The target is flagellin from Geminicoccus, possibly a single domain of the protein.

Target sequence: MTERIGDFAHQTRLADMMGATRARVRGLETDVVTGKSTRSFAEIPQDTGLLLRTREQLASARSFIAQNERLTNEIQVMDGALGSIVSMAERLRTLLVQRLNDPTGQEMPLDIEAAAMLEEVVASLNTTSDGRYLFAGTATDRRPVTLPTAPLITDNPTLYYAGDGRSRTVWLDRDVAVGLPARADDPAFAQLIAALGTAVAAHGSGDRAQLESALTRAEQALAGVVELRSRIGAVAGRVEDVTEHQRDTVLYLDETRAAIEDTDIAAAMTGMAQDKVAIEASYLLVSQISSLSLVDYLR

Starting minibinder sequence: SERLERFRRELRRFRREFRRRLRDGDLDLDRFKRRLIDFVLDALRRARSISEILDFFDEASALTPDLRFDLADYARENS

Predicted complex (target, then binder):
């Protein structure tokens, strides 16, 4: 019901735009006719439609390539942050084994080391690229991790996570999309944060059960982050493959464009040919701009 | 060329306005489309050569995917 009311208003606005567009195209034709009362014919350059569609495809492909190169750089930053977190999980495992083999706790300050590693994990999860938080889901303007003052010893991401529950989807080409699965609420990160918090809290007492529990969580977290990093690597590979194909397409289309333009220069030198090219270009641009729709993306 | 650079600057202004109005929640997409269409059609009408028409066409055609990216980003952040 509400959508039908919006559809009516939208259809009316589109009809108004189409009417204004037709008037502008007709105005271009009128300018030609007014100045051409003695001319009998002017020809559109052969392949004008093909040339303009080739140029449209080139412009579109180049835009996707630029976006995909930025995405590749963003994924590299994500991979770096994940690599740092893997290193912290490995180091925590080693320190927990050492602490369990040193029941006095006097040879290694596990609490100080774990607290420092926790700060590094949080900083990695709060990584930004181009001003956007990478591990906050679609809420890229919000810092995804804020720890409470009390040590976290449970693996519940709701205690620290301020991002959203959605994964980013990025369109690499007209009909090709990839998902970015890394959010700071992933169970692997919650397990690592809890393992680090437990290590801080259990060092003074030397409670063996707590230290062994932290070690189990650190091992589970390590496996989870490595698996997540592998999935991010697969996404990077797909982005690179699509981008390479797009670069090949640009080379092919650019050769096609150049061949058409070299052949048609003599035919395109008349004023009537110029006006007809302008009319066809106008028609194609109106079609492109008119295709923009909020309805496909919003309710 | 000077005319092409001016055209590019105006298209960048259109995109900045688009992004700002999306962020602020006051975008009238139909009115924005009409203003953009009027601008690009006027530029094509005033063009001095086929080469200039093709240059203007390329610049305007590159903007449309960027506006789609902006719409997609807005929808994801607000759904």
């Amino acid at each position: 019901m509400t959508e039908r009311i919006g559809d009516f208003a939208h259809q009316t606005r589109l009809a108004d735009m189409m009417g204004a567009t037709r008037a502008r195209v007709r105005g271009l034709e009128t300018d030609v006719v007014t100045g051409k009362s003695t001319r009998s014919f002017a020809e559109i350059p052969q392949d004008t439609g093909l040339l303009l569609r080739t140029r449209e495809q080139l412009a579109s492909a180049r835009s996707f390539i630029a976006q995909n190169e930025r995405l590749t750089n963003e994924i590299q930053v994500m991979d770096g942050a994940l690599g740092s977190i893997v290193s912290m999980a490995e180091r925590l495992r080693t320190l927990l084994v050492q602490r369990l083999n040193d029941p006095t706790g006097q040879e290694m300050p596990l609490d100080i080391e774990a607290a420092a590693m926790l700060e590094e994990v949080v900083a990695s999860l709060n990584t930004t690229s181009d001003g956007r938080y990478l591990f906050a889901g679609t809420a890229t303007d919000r810092r995804p991790v804020t720890l409470p003052t009390a040590p976290l010893i449970t693996d519940n991401p709701t205690l620290y996570y301020a991002g959203d529950g959605r994964s980013r989807t990025v369109w690499l080409d007209r009909d090709v999309a990839v998902g970015l699965p890394a959010r700071a609420d992933d169970p692997a990160f919650a397990q690592l944060i809890a393992a680090l918090g437990t290590a801080v809290a259990a060092h003074g007492s030397g409670d063996r059960a707590q230290l062994e529990s932290a070690l189990t969580r650190a091992e589970q977290a390590l496996a989870g982050v490595v698996e997540l990093r592998s999935r991010i690597g697969a996404v990077a590979g797909r982005v690179e493959d699509v981008t390479e194909h797009q670069r090949d397409t640009v080379l092919y289309l650019d050769e096609t464009r150049a061949a058409i333009e070299d052949t048609d220069i003599a035919a395109a030198m008349t004023g009537m040919a110029q006006d007809k090219v302008a009319i066809e270009a106008s028609y194609l641009l109106v079609s492109q701009i008119s295709s923009l729709s909020l309805v496909d993306y919003l309710r | 060329s000077e005319r092409l650079e001016r055209f590019r600057r105006e298209l960048r202004r259109f995109r900045r306005e688009f992004r700002r109005r999306l962020r602020d929640g006051d975008l009238d997409l139909d009115r924005f489309k009409r203003r953009l269409i009027d601008f690009v059609l006027d530029a094509l009408r005033r063009a001095r050569s086929i080469s200039e028409i093709l240059d203007f066409f390329d610049e305007a055609s590159a903007l449309t995917p960027d506006l789609r990216f902006d719409l997609a980003d807005y929808a994801r952040e607000n759904s």

All structures and binding effects described here are computational predictions, with no experimental measurements behind them.

## Trial 1: positions 45 and 76

What does R45A+R76N do to the starting design, which serves as the first template (the best design so far)?

Prediction: The modelled interaction stays about the same. R45, in the binder's second helix, rests against target L28, whereas alanine finds no steady partner. In the third helix, N76 keeps the hydrogen bond that arginine makes to the backbone of target T169, but loses the packing there. Neither long side chain seems essential, and the template is unchanged.

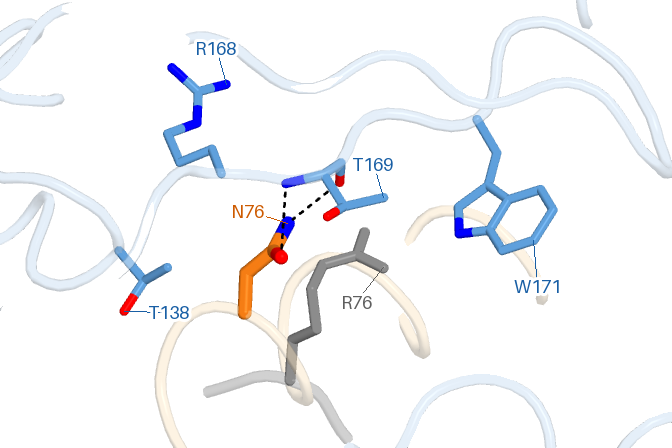
R76N near target R168 and T169, with the old side chain gray, the new one orange and target residues blue, as in all the close-ups. Here and below, any dashes link polar atoms that lie close in one sampled model; the text goes by what most predictions agree on, which may be fewer bonds.

## Trial 2: positions 33 and 61

How does the binder respond to K33M+S61M, one swap in the second helix and one in the third?

Prediction: It is expected to be a much weaker binder. In the template, K33 lies against target M17, I289, S290 and L292 and hydrogen-bonds to the backbone of the last two, while binder S61 hydrogen-bonds to target Q288. Methionine cannot donate such bonds, a plausible cause of the decline. The variant cannot be placed on the target with confidence, however, so its contacts are unknown. Both swaps are dropped.

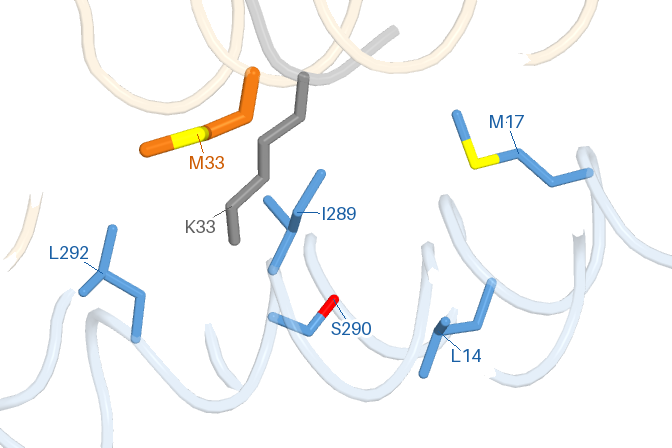
K33M beside target M17, I289, S290 and L292.

## Trial 3: positions 34, 76 and 77

What follows from R34G+R76N+E77R?

Prediction: The modelled interaction gets stronger. At the end of the third helix, E77 only grazes target T138. R77 packs against that residue, hydrogen-bonds to its backbone and forms a salt bridge with target D141, while its own backbone bonds to target R166. Binder N76 keeps the backbone bond to target T169 and packs against R168 and T169. In the second helix, G34 gives up arginine's contact with target M17.

Placing a positive charge beside the target's aspartate is an attractive explanation, though no variant tests it alone. All three swaps enter the template.

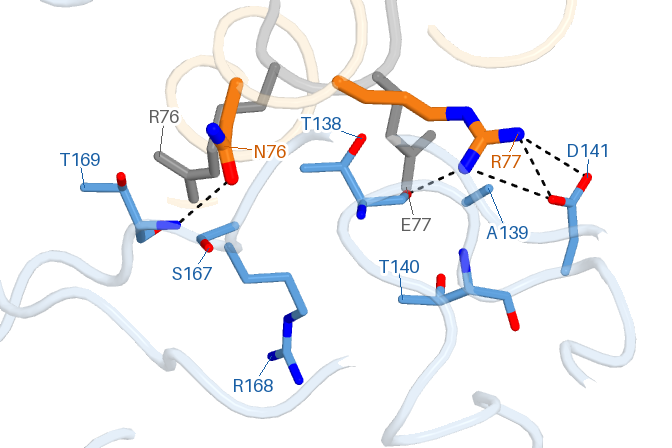
R76N and E77R among target T138, D141, R168 and T169.

## Trial 4: positions 61 and 65

What is the effect of S61T+P65Q, both in the third helix?

Prediction: This design is expected to be a stronger binder. T61 preserves serine's hydrogen bond to target Q288 and, with its extra methyl group, also packs against target E56, A59 and Q288. Q65 maintains proline's packing on target S63 and F64 and adds a hydrogen bond to S60. Removing a proline may also steady the helix.

Nearby, binder R68 gains a bond to the backbone of target Q288, while binder T64 and D66 lose theirs to target Q288 and S63. The pair is carried forward, with the share of each swap unresolved.

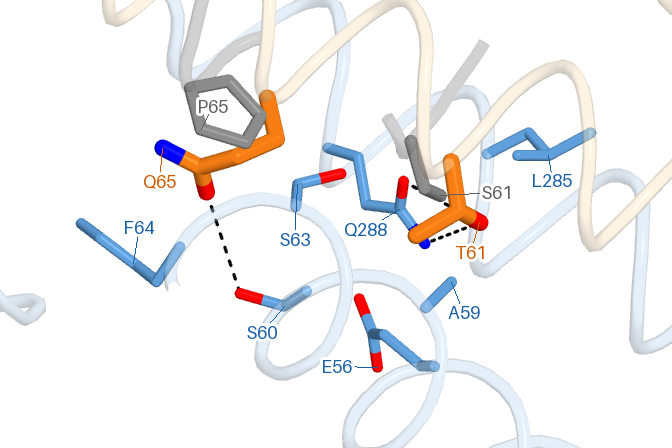
S61T and P65Q facing target E56, A59, S60, S63, F64 and Q288.

## Trial 5: positions 48 and 79

How does R48E+S79N compare with the template?

Prediction: Little changes in the modelled interaction. Position 48, in the loop before the third helix, just brushes target Q274 with either charge. At the binder's tip, N79 turns serine's glancing contacts into packing on target L298 and a bond from its own backbone to target R166. These additions bring no evident benefit, and neither swap is kept.

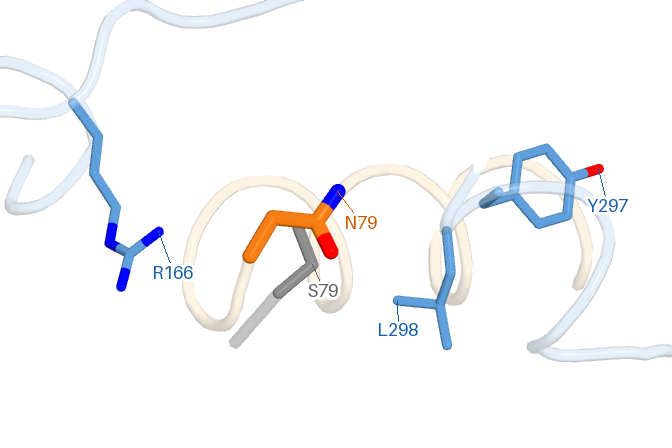
S79N near target R166, Y297 and L298.

## Trial 6: positions 30 and 79

What happens with D30E+S79N?

Prediction: The modelled interaction holds roughly level. D30, in the second helix, packs against target L14, whereas the longer glutamate only skims target M17. Binder N79, like the serine it replaces, hardly reaches target R166 and L298 here, which suggests that contacts at the tip are loose. The template stays as it is.

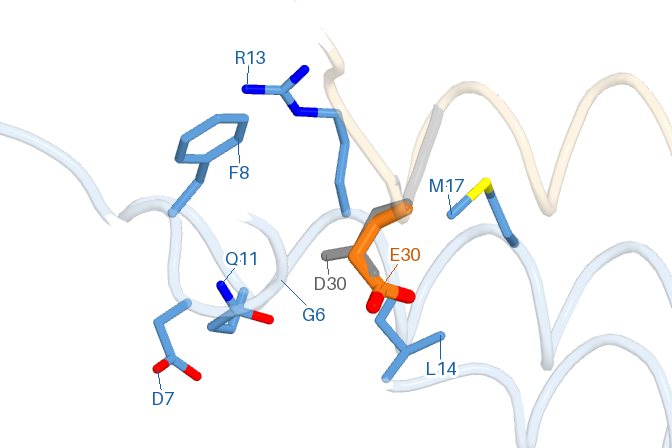
D30E near target R13, L14 and M17.

## Trial 7: positions 45 and 48

What comes of combining two earlier swaps as R45A+R48E?

Prediction: The result is a stronger modelled interaction. Local contacts do not explain it: position 45 has no steady partner before or after, and position 48 still only grazes target Q274. Farther away, binder N76 gains a bond to the backbone of target S167. Binder R77 gains packing on target A139, but loses its bond to the T138 backbone and approaches the like charge of R142.

Removing two positive charges may help indirectly, although each swap has already appeared in a pair that made little difference. Both join the template.

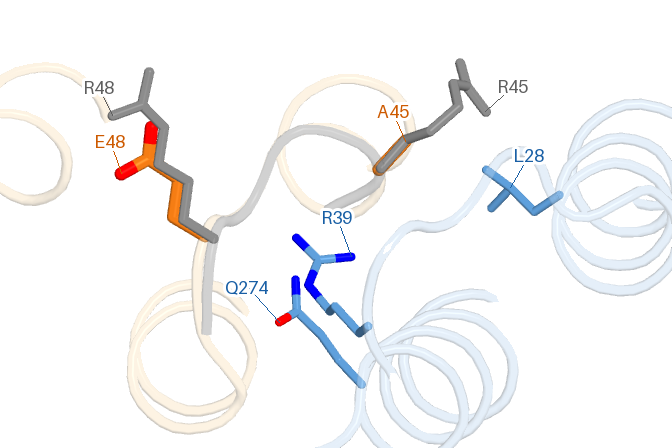
R45A and R48E with target L28, R39 and Q274.

## Trial 8: positions 61 and 79

Where does T61S+S79N leave the design?

Prediction: A weaker binder is expected. S61 still hydrogen-bonds to target Q288, but loses threonine's packing against target E56, A59 and Q288. Binder N79 adds a bond to the backbone of target Y297 and packing on L298, while binder R77 slips off target A139.

Since S79N appears in two neutral trials, the missing methyl group at position 61 is the likelier cause. The template keeps T61 and S79.

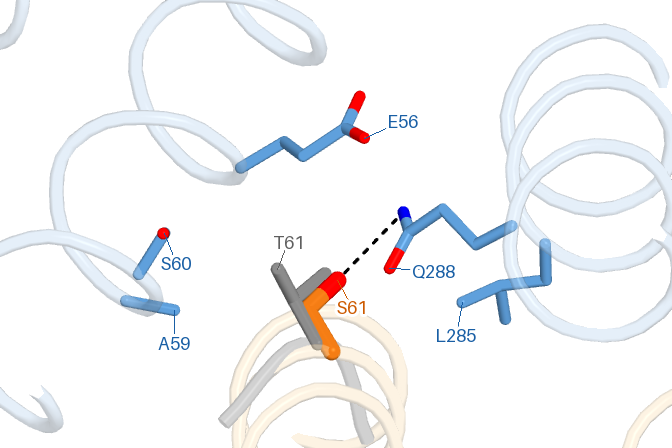
T61S facing target E56, A59 and Q288.

## Trial 9: positions 30, 57 and 75

How does the design fare with D30N+F57L+A75I?

Prediction: The modelled interaction gets far weaker. The ring of F57, in the third helix, touches target L52, R55, E56, A281, L284 and L285, bridging two helical stretches. The smaller leucine reaches only L52 and L285. Binder N30 picks up a contact with target E3, and binder I75 adds target L294 to the Y297 contact that alanine already makes.

Underfilling the site around F57 is the most plausible explanation, though the swaps are not separated and binder Q65 and N76 each lose a hydrogen bond too. None is adopted.

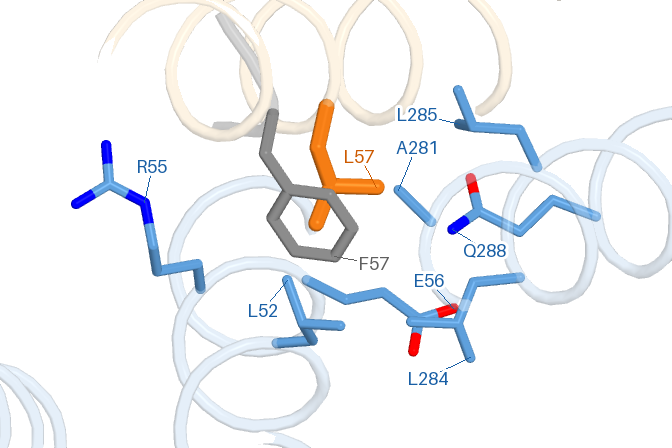
F57L among target L52, R55, E56, A281, L284 and L285.

## Trial 10: positions 41 and 65

What does L41I+Q65F change?

Prediction: Modelled binding weakens sharply. L41, in the second helix, packs against target S282 and V286. Isoleucine, which branches closer to the backbone, retains only V286. Binder F65 covers target S60, S63 and F64, but cannot make glutamine's hydrogen bond to S60. Either the altered shape or the lost polar group could be responsible, and the template keeps L41 and Q65.

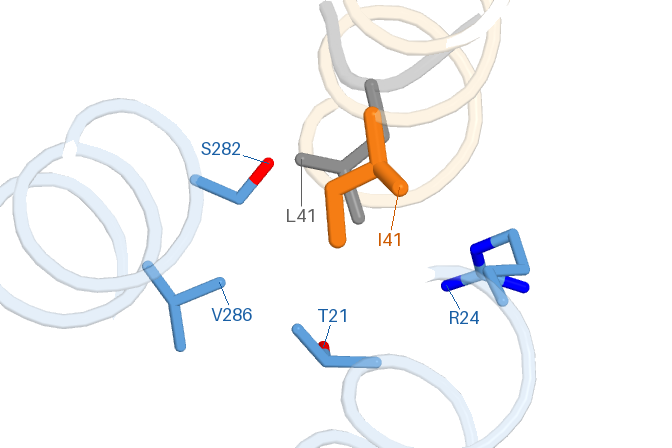
L41I beside target S282 and V286.

## Trial 11: positions 31 and 69

What is the outcome of R31A+F69L?

Prediction: The variant is expected to be a weaker binder. Position 31, in the second helix, makes no steady target contact with either side chain. In the third helix, F69 spreads over target S63, F64 and Q67, while leucine misses S63. The neighboring binder Q65 also loses its bond to target S60. This patch probably suits a broad aromatic ring, although an indirect effect of R31A remains possible. The template is retained.

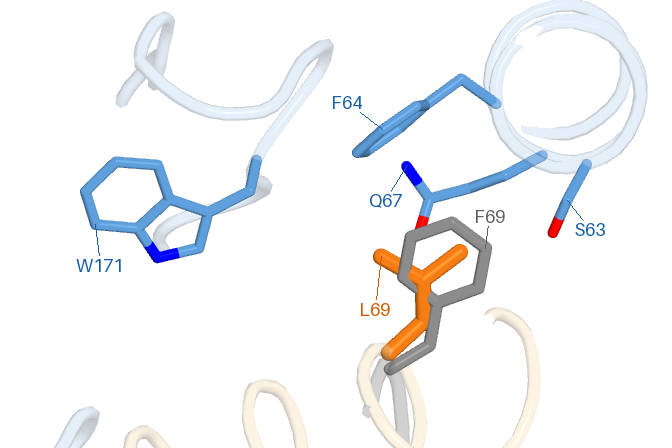
F69L against target S63, F64 and Q67.

## Trial 12: positions 34 and 55

How does G34T+D55N affect the complex?

Prediction: The modelled interaction gets weaker. Binder G34 has no steady partner, and threonine only brushes target R13. Position 55, in the third helix, makes marginal contact with target R55 as either aspartate or asparagine. Losing a negative charge near that arginine might matter, but the contacts offer no clear explanation. Both swaps are left behind.

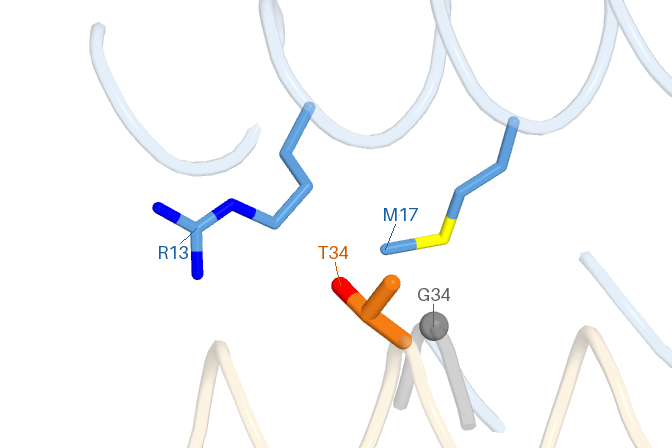
G34T near target R13 and M17.

## Trial 13: positions 55 and 74

What happens when D55L+Y74W is made in the third helix?

Prediction: A much weaker binder is expected. L55 only skims target R55, as aspartate does. Binder W74 keeps tyrosine's contact with target L294 and extends to L298, but binder N76 loses its bond to the backbone of target S167, and binder R77 stops packing on target T138.

The larger ring may disturb the end of the helix. Alternatively, the charge at position 55 may count, since both trials that remove it weaken predicted binding. The template does not change.

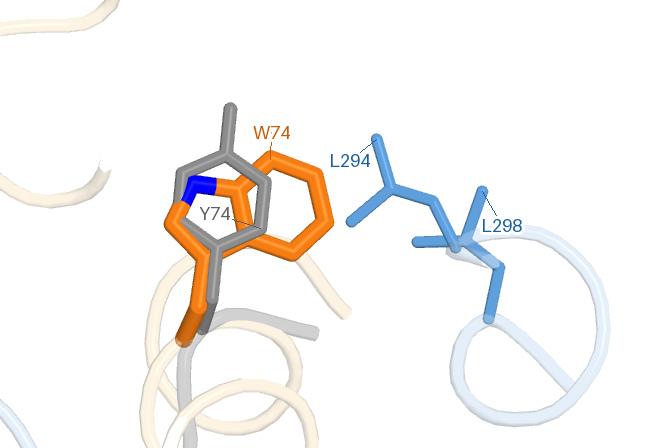
Y74W beside target L294 and L298.

## Trial 14: positions 54 and 68

How does L54Y+R68M, also in the third helix, turn out?

Prediction: The modelled interaction becomes much weaker. Y54 keeps leucine's contacts with target L51 and R55 and reaches L52 and V277 as well. Binder M68 packs on target L292, but forfeits arginine's hydrogen bonds to target S291 and the Q288 backbone. Binder N76 and R77 also lose contacts. The missing bonds, crowding by tyrosine, or both may outweigh the added packing. Neither swap is kept.

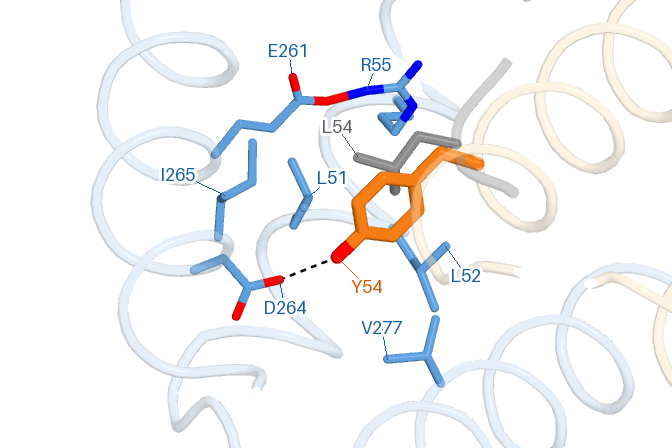
L54Y among target L51, L52, R55 and V277.

## The best design

The best design overall is the template from trial 7, carrying R34G+R45A+R48E+S61T+P65Q+R76N+E77R. It is expected to be a much stronger binder than the starting design, and its interface is modelled with confidence.

Final sequence: SERLERFRRELRRFRREFRRRLRDGDLDLDRFKGRLIDFVLDALARAESISEILDFFDEATALTQDLRFDLADYANRNS

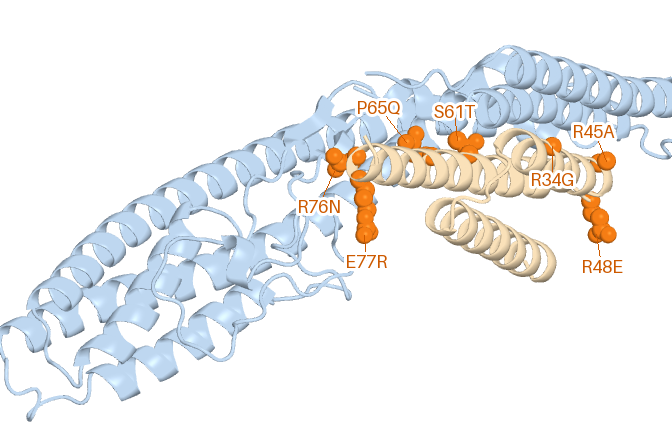
The whole final complex, with the target pale blue, the binder pale orange and side chains that differ from the start shown as orange spheres.

## What the target wants

The predictions favor a hydrophobic face along the target's helix from Q274 to I289, supplied by binder L36, I37, V40, L41, L44, I50, I53 and F57, though most of these are never varied. Aromatic rings appear preferable at binder positions 57 and 69. Farther along, binder L67, L71, A72, Y74 and A75 cover target L292, L294 and Y297.

Around this packing, the predictions favor hydrogen-bonding side chains: binder K33 for the backbone of target S290 and L292, T61 for target Q288, Q65 for target S60, and R68 for target S291 and the Q288 backbone. Threonine at 61 seems to help by packing as well. Binder D58 pairs with target R55, while binder N76 and R77 hold the target's T169 strand and the loops around S167 and D141.

Because the swaps come in groups, the cautions are inferences. The predictions argue against replacing the polar side chains at binder positions 33, 55, 61, 65 and 68 with hydrophobic ones, shrinking 57, 61 or 69, and using isoleucine at 41. Extra bulk at 54, 74 or 75 adds contacts, but appears only in designs expected to bind much more weakly.